The target was a galectin from Euteleostomi.

Target sequence: MDMEPDVRITNLNLHKGHRVEVRGRIAKGTNRFAVDLGTDSRNLICHCNPRFEYSVDKNTIVLNSKQNDVWDIEKKETAFPFKSGSETMLIFDFEDCITVHLPDGKEIPFTCRFPIEVINYLALNNIELISISVH

Starting minibinder sequence: MSERRVKLRFPGQLYNEKTGKPVNVEVEYTRRVSSLEELREFVKEVRRQMPLFLGAKKLIANFVEEDGSEVEIDVESL

The predicted pose of the binder on its target:
Amino acid sequence: MDMEPDVRITNLNLHKGHRVEVRGRIAKGTNRFAVDLGTDSRNLICHCNPRFEYSVDKNTIVLNSKQNDVWDIEKKETAFPFKSGSETMLIFDFEDCITVHLPDGKEIPFTCRFPIEVINYLALNNIELISISVH
Amino acid sequence: MSERRVKLRFPGQLYNEKTGKPVNVEVEYTRRVSSLEELREFVKEVRRQMPLFLGAKKLIANFVEEDGSEVEIDVESL
């Protein structure tokens, strides 16, 4: 589970009512990639982890949260509009929950499992940053 | 050189389109490198990323030792 991030962004200052768009290139030949959002690396409100083939998962998006370095229960989604080595885009809307917008237009709501007012931490794992914008 | 973990970081800004205000961020890339050539390529790659962030100018580089301590790299000497 312990991926080392390619890039970390801190002080993001993303408040409710705002969203972050991440465009990136998925590492060629990777078994999985992730976008992490939270307050820091030990406290993730949303770990968005598309898995091409990892553990028991094939072509599955795994969502989770982490508090004080302890993972919660995984949520699995079968929508999978990703290809390794390709460019992709994910949007994270921060409201009462996190809504993940997939490149094919599908939306996945993900419950905020702990109180959070500001998302300050974003990390990319096995995905090279192409662009990032805050709205 | 043997394999070492390198951390490259820089301050920069993102523009919040909804508020019309800048967001001051810290950006950090980490990679294991095994040669001076790999280190130079890593620095070059990160410098290509810096224009994604407004005001990104100074690049700060460190080796990260196994105990977590950091040793500064003179990035200008590369």

All structures, and all changes in binding, came from computation rather than measurement.

The first mutant changed E to L at position 26, in the binder's second strand, where the glutamate made a backbone-to-backbone hydrogen bond with the target's T10. Computed binding held about level, and the starting design remained the baseline. Leucine made the same bond, which probably explains the tolerance, since main-chain pairing needs no particular side chain.

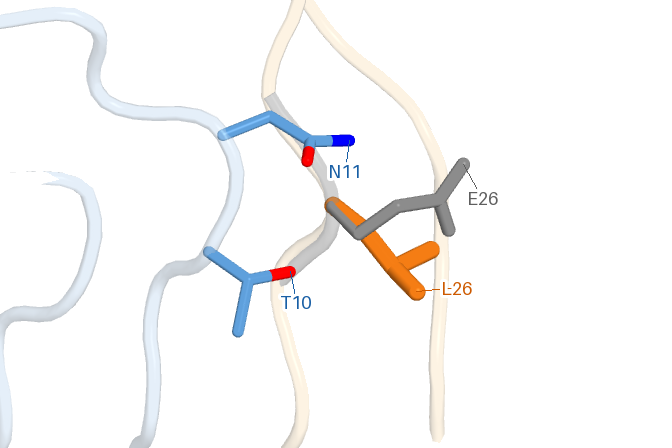
E to L at position 26 beside the target's T10 and N11, with the old side chain in gray, the new one in orange and target residues in blue. In every panel, a dashed line is a polar contact in that particular model; the text counts only contacts that most of the models share.

Next came K to D at position 18, in a binder loop. The lysine had hydrogen-bonded to the backbone of the target's G17 and rested against its H18 and H135. Computed binding went up sharply, and this mutant became the baseline. The aspartate kept only the contact with H135, so the contacts alone did not explain the gain. A short, negative side chain may have suited this histidine-bearing patch better than a long, positive one.

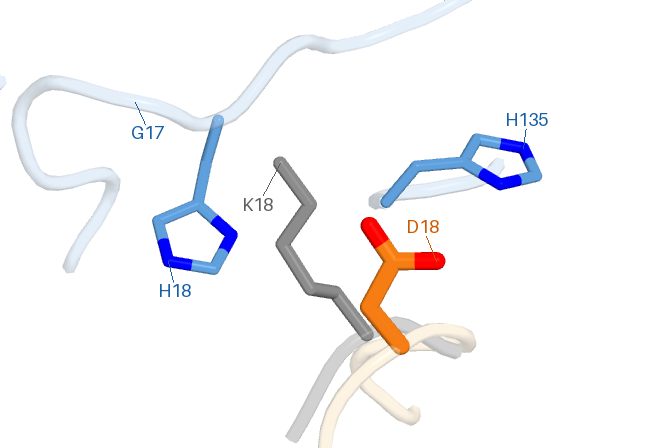
K to D at position 18, with the target's G17, H18 and H135.

Back in the second strand, a mutant changed E to I at position 28. This glutamate held the target's R8 in two ways, by a backbone hydrogen bond and by a salt bridge. Computed binding went down, and the glutamate stayed. Isoleucine preserved the backbone bond and lay against R8, while the binder's T30 gained a hydrogen bond to that arginine. Apparently neither new contact made up for the lost charge pair.

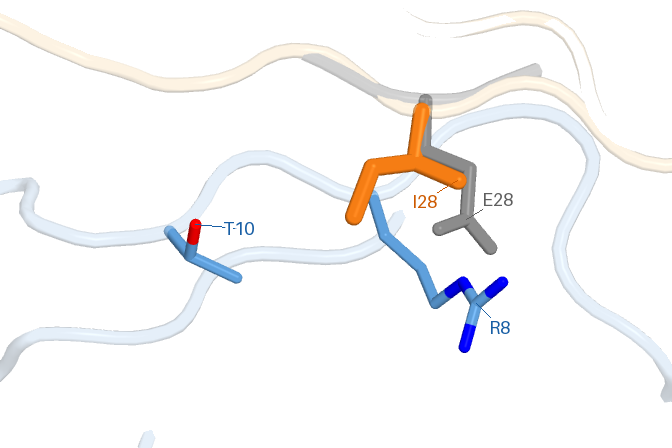
E to I at position 28, with the target's R8 and T10.

The same glutamate, with its two links to R8, was then changed from E to R at position 28. The drop in computed binding was large, and the mutation was discarded. No reliable pose emerged, so its contacts could not be read. An arginine facing the target's R8 would plausibly replace attraction with repulsion, which fits a milder loss for a neutral residue and a heavier one for a positive residue.

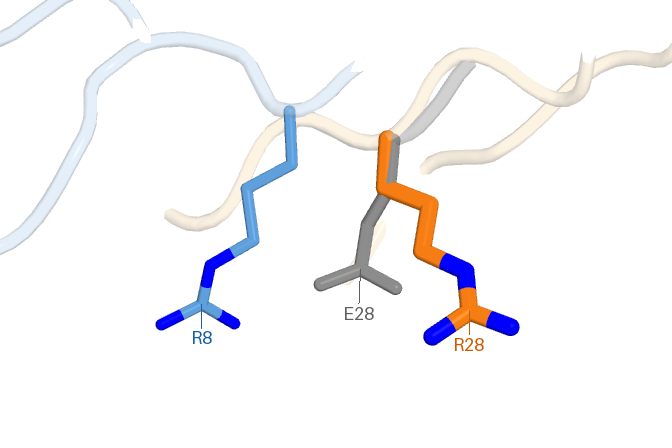
E to R at position 28, overlaid on the baseline's pose, with the target's R8.

Another mutant changed E to I at position 17, a binder loop residue that shared a backbone hydrogen bond with the target's V134 and leaned on H135. There was little movement in computed binding, and the baseline stood. Isoleucine reproduced both contacts, suggesting that this glutamate's charge mattered far less than the one at position 28.

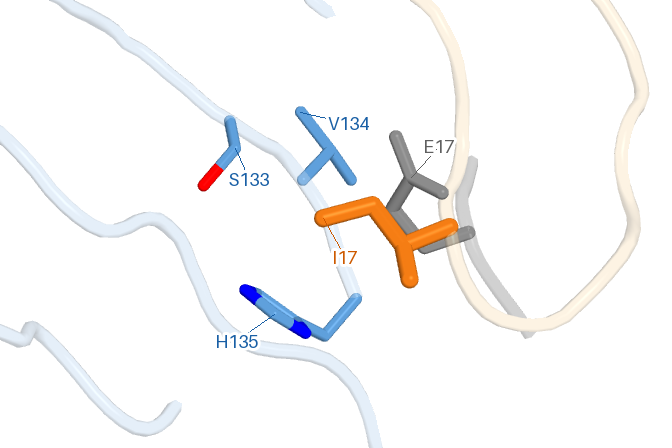
E to I at position 17, with the target's S133, V134 and H135.

In the binder's first strand, the mutation was L to M at position 14, where leucine sat against the target's I132. Computed binding went down, so leucine was retained. Methionine still reached I132 and also touched the target's L12, yet the extra contact did not help. Perhaps the branched leucine fitted this hydrophobic spot more snugly than a longer, more flexible chain.

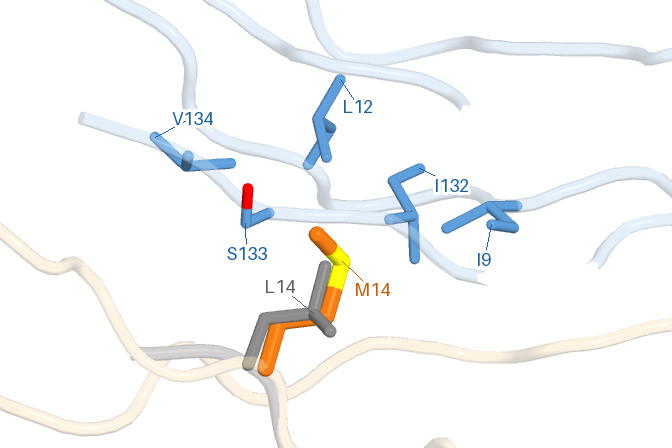
L to M at position 14, with the target's I9, L12, I132, S133 and V134.

The binder's helix then received E to F at position 45, where the glutamate had no lasting contact with the target. Computed binding went up, and the baseline now carried F45 together with D18. The phenylalanine packed against the target's E128. Its ring probably supplied useful contact surface, and removing a negative charge near an acidic target residue may also have helped.

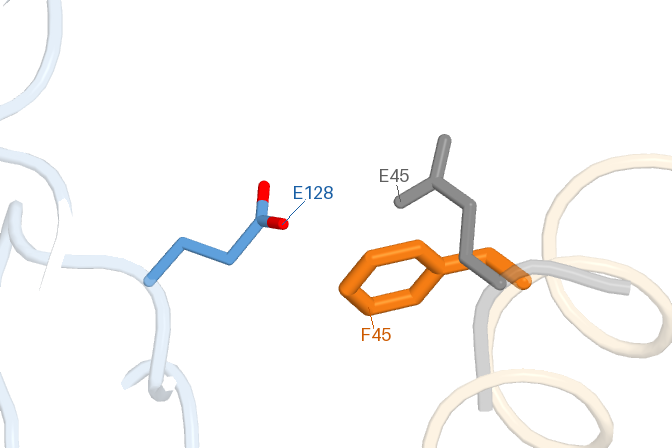
E to F at position 45, with the target's E128.

On that baseline came E to Q at position 17, replacing the loop glutamate that bonded to the target's V134 backbone and touched H135. Computed binding stayed about where it was, and the mutation was not kept. Glutamine, close in shape but uncharged, maintained both interactions. Again the negative charge seemed dispensable.

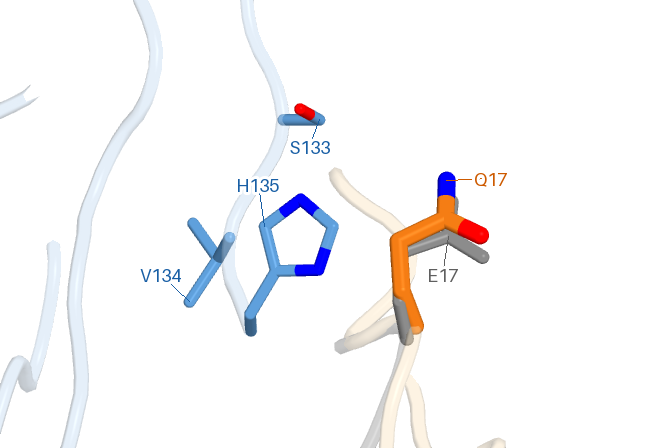
E to Q at position 17, with the target's S133, V134 and H135.

The mutation of E to L at position 26 was then repeated, now with D18 and F45 present and the glutamate still paired through its backbone with the target's T10. It left computed binding essentially unchanged, and the baseline held. Leucine again kept the bond, so the two adopted mutations had apparently created no new preference here.

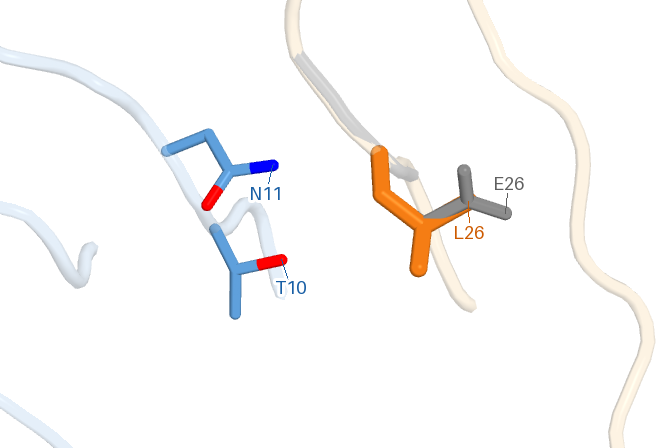
E to L at position 26 in the binder carrying D18 and F45, with the target's T10 and N11.

The following mutant changed L to P at position 14, the first-strand leucine that contacted the target's I132. Down went computed binding, and leucine stayed in place. Proline only grazed I132. The binder's Y15 gained contact with the target's S133 and a backbone bond with V134, and its V25 gained contact with L12, but its T30 lost a backbone bond with the target's D6. Proline lacks an amide hydrogen and suits strands poorly, so it may have shifted the strands as well as thinning the packing. With methionine also falling short, the site seemed to favor leucine's particular shape.

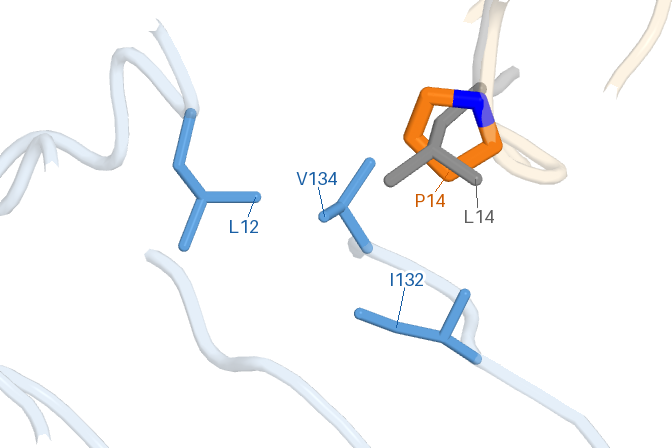
L to P at position 14, with the target's L12, I132 and V134.

Farther along the second strand was R to V at position 31, where the arginine had made no consistent target contact. Computed binding scarcely moved, and the baseline was kept. Valine settled against the target's M3 and P5. The binder's F42 also reached both, and its F45 reached P5, while its R5 lost a salt bridge with the target's E4. These gains and losses may have cancelled, or the target's N-terminal stretch may simply have contributed little.

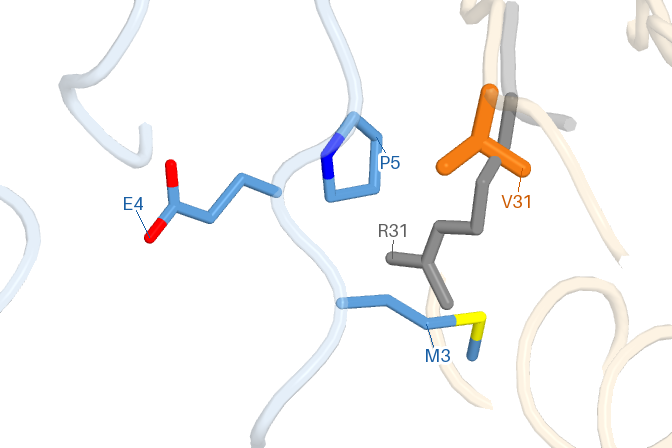
R to V at position 31, with the target's M3, E4 and P5.

Then came E to G at position 26, removing the side chain from the binder residue that paired with the target's T10. No real change in computed binding followed, and glutamate remained. Glycine kept the main-chain pairing and added another hydrogen bond from its backbone to T10, although the binder's V27 lost contact with the target's I9. Since glutamate, leucine and glycine fared alike, this position appeared to work through its backbone.

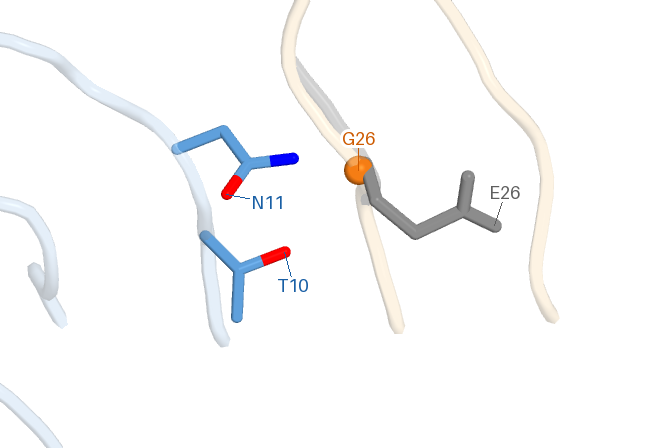
E to G at position 26, with the target's T10 and N11.

In the first strand, a mutant changed Y to F at position 15, where the tyrosine just brushed the target's V134. Computed binding was about the same, leaving the baseline as it was. Phenylalanine made an equally faint contact, so the tyrosine's hydroxyl evidently offered little.

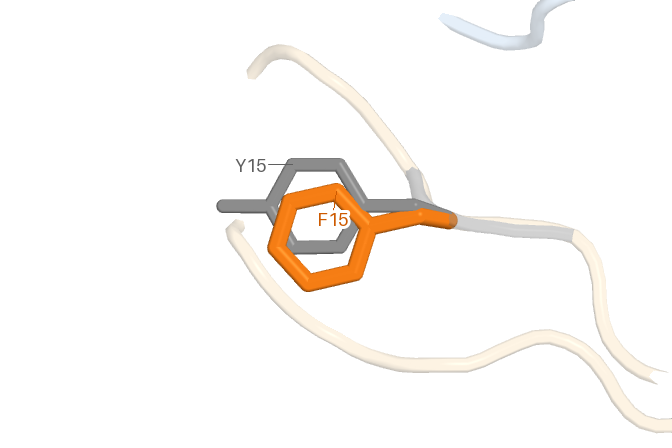
Y to F at position 15, with no target residue near enough to be drawn.

That tyrosine, with its light touch on V134, was also changed from Y to H at position 15. Computed binding held steady, and the mutation was set aside. The smaller, more polar ring likewise only skimmed V134. This side chain probably lay too far from the target for the choice of ring to matter.

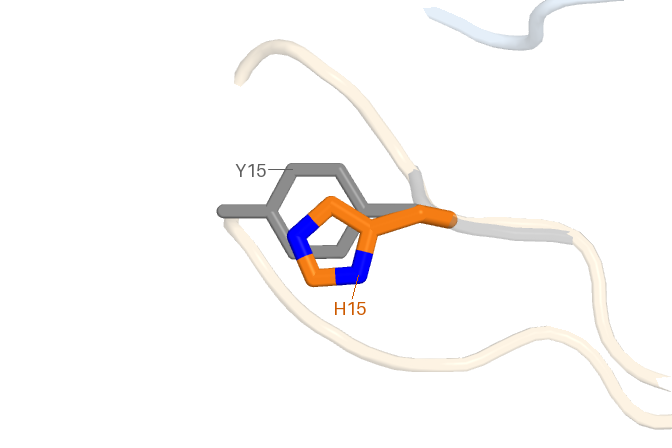
Y to H at position 15, with no target residue close enough to appear.

Near the binder's N-terminus came R to P at position 5, a first-strand arginine that formed a salt bridge with the target's E4. The effect on computed binding was negligible, and arginine was retained. Proline had no persistent target contact, so the bridge seemed expendable, unlike the one to R8. A charge pair near both chain ends may have been too mobile or exposed to count for much.

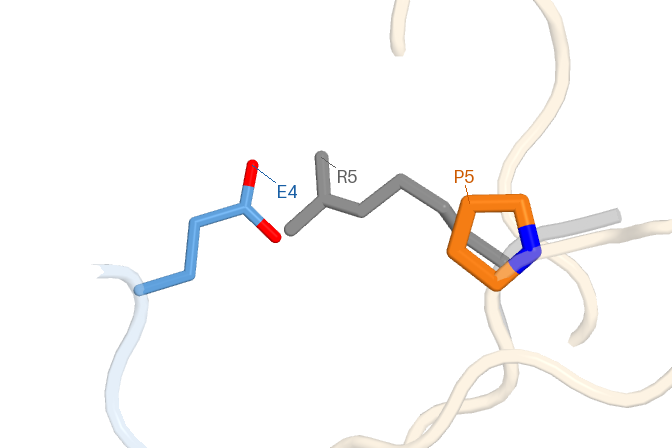
R to P at position 5, with the target's E4.

In the binder loop, E to R at position 17 reversed the charge of the residue that bonded to the target's V134 backbone and lay against H135. Computed binding went neither up nor down to any real extent, and the baseline was unchanged. Arginine kept both contacts and added one with the target's S133. Negative, neutral, hydrophobic and positive side chains had all served here, pointing to the shared backbone bond as the likely essential feature.

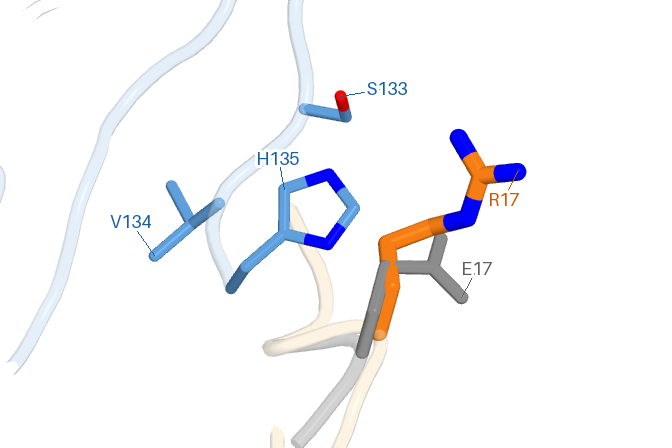
E to R at position 17, with the target's S133, V134 and H135.

The best design overall carried two mutations, K to D at position 18 and E to F at position 45. Its computed binding was far above that of the starting design, and its interface was predicted with confidence.

Final sequence: MSERRVKLRFPGQLYNEDTGKPVNVEVEYTRRVSSLEELREFVKFVRRQMPLFLGAKKLIANFVEEDGSEVEIDVESL

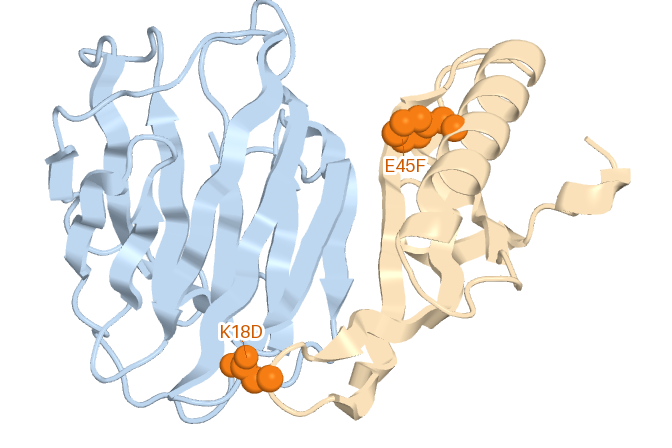
The final complex, with the target in pale blue, the binder in pale orange and the side chains that differ from the start as orange spheres.

For this target, the predictions favored a binder strand paired along the target's backbone, with binder positions 26, 28 and 30 bonded to T10, R8 and D6, and a further backbone bond from loop position 17 to V134. Hydrophobic side chains lined the modelled interface: the binder's L14 on I132, V23 on L12, V25 and V27 on I9, Y29 on V7, L52 on L129 and I130, and F53 on I9, L129 and I132. The binder's Q49 added a hydrogen bond to the target's L129 backbone. Of these packing residues, only L14 was varied.

The side chains that the predictions preferred were glutamate at 28 opposite the target's R8, aspartate rather than lysine at 18 beside H135, phenylalanine rather than glutamate at 45 against E128, and leucine at 14. They argued against removing the negative charge at 28, especially for a positive one, and against methionine or proline at 14. Binder positions 5, 15, 17, 26 and 31 tolerated every substitution tried, and extra contacts there brought no clear gain in predicted binding.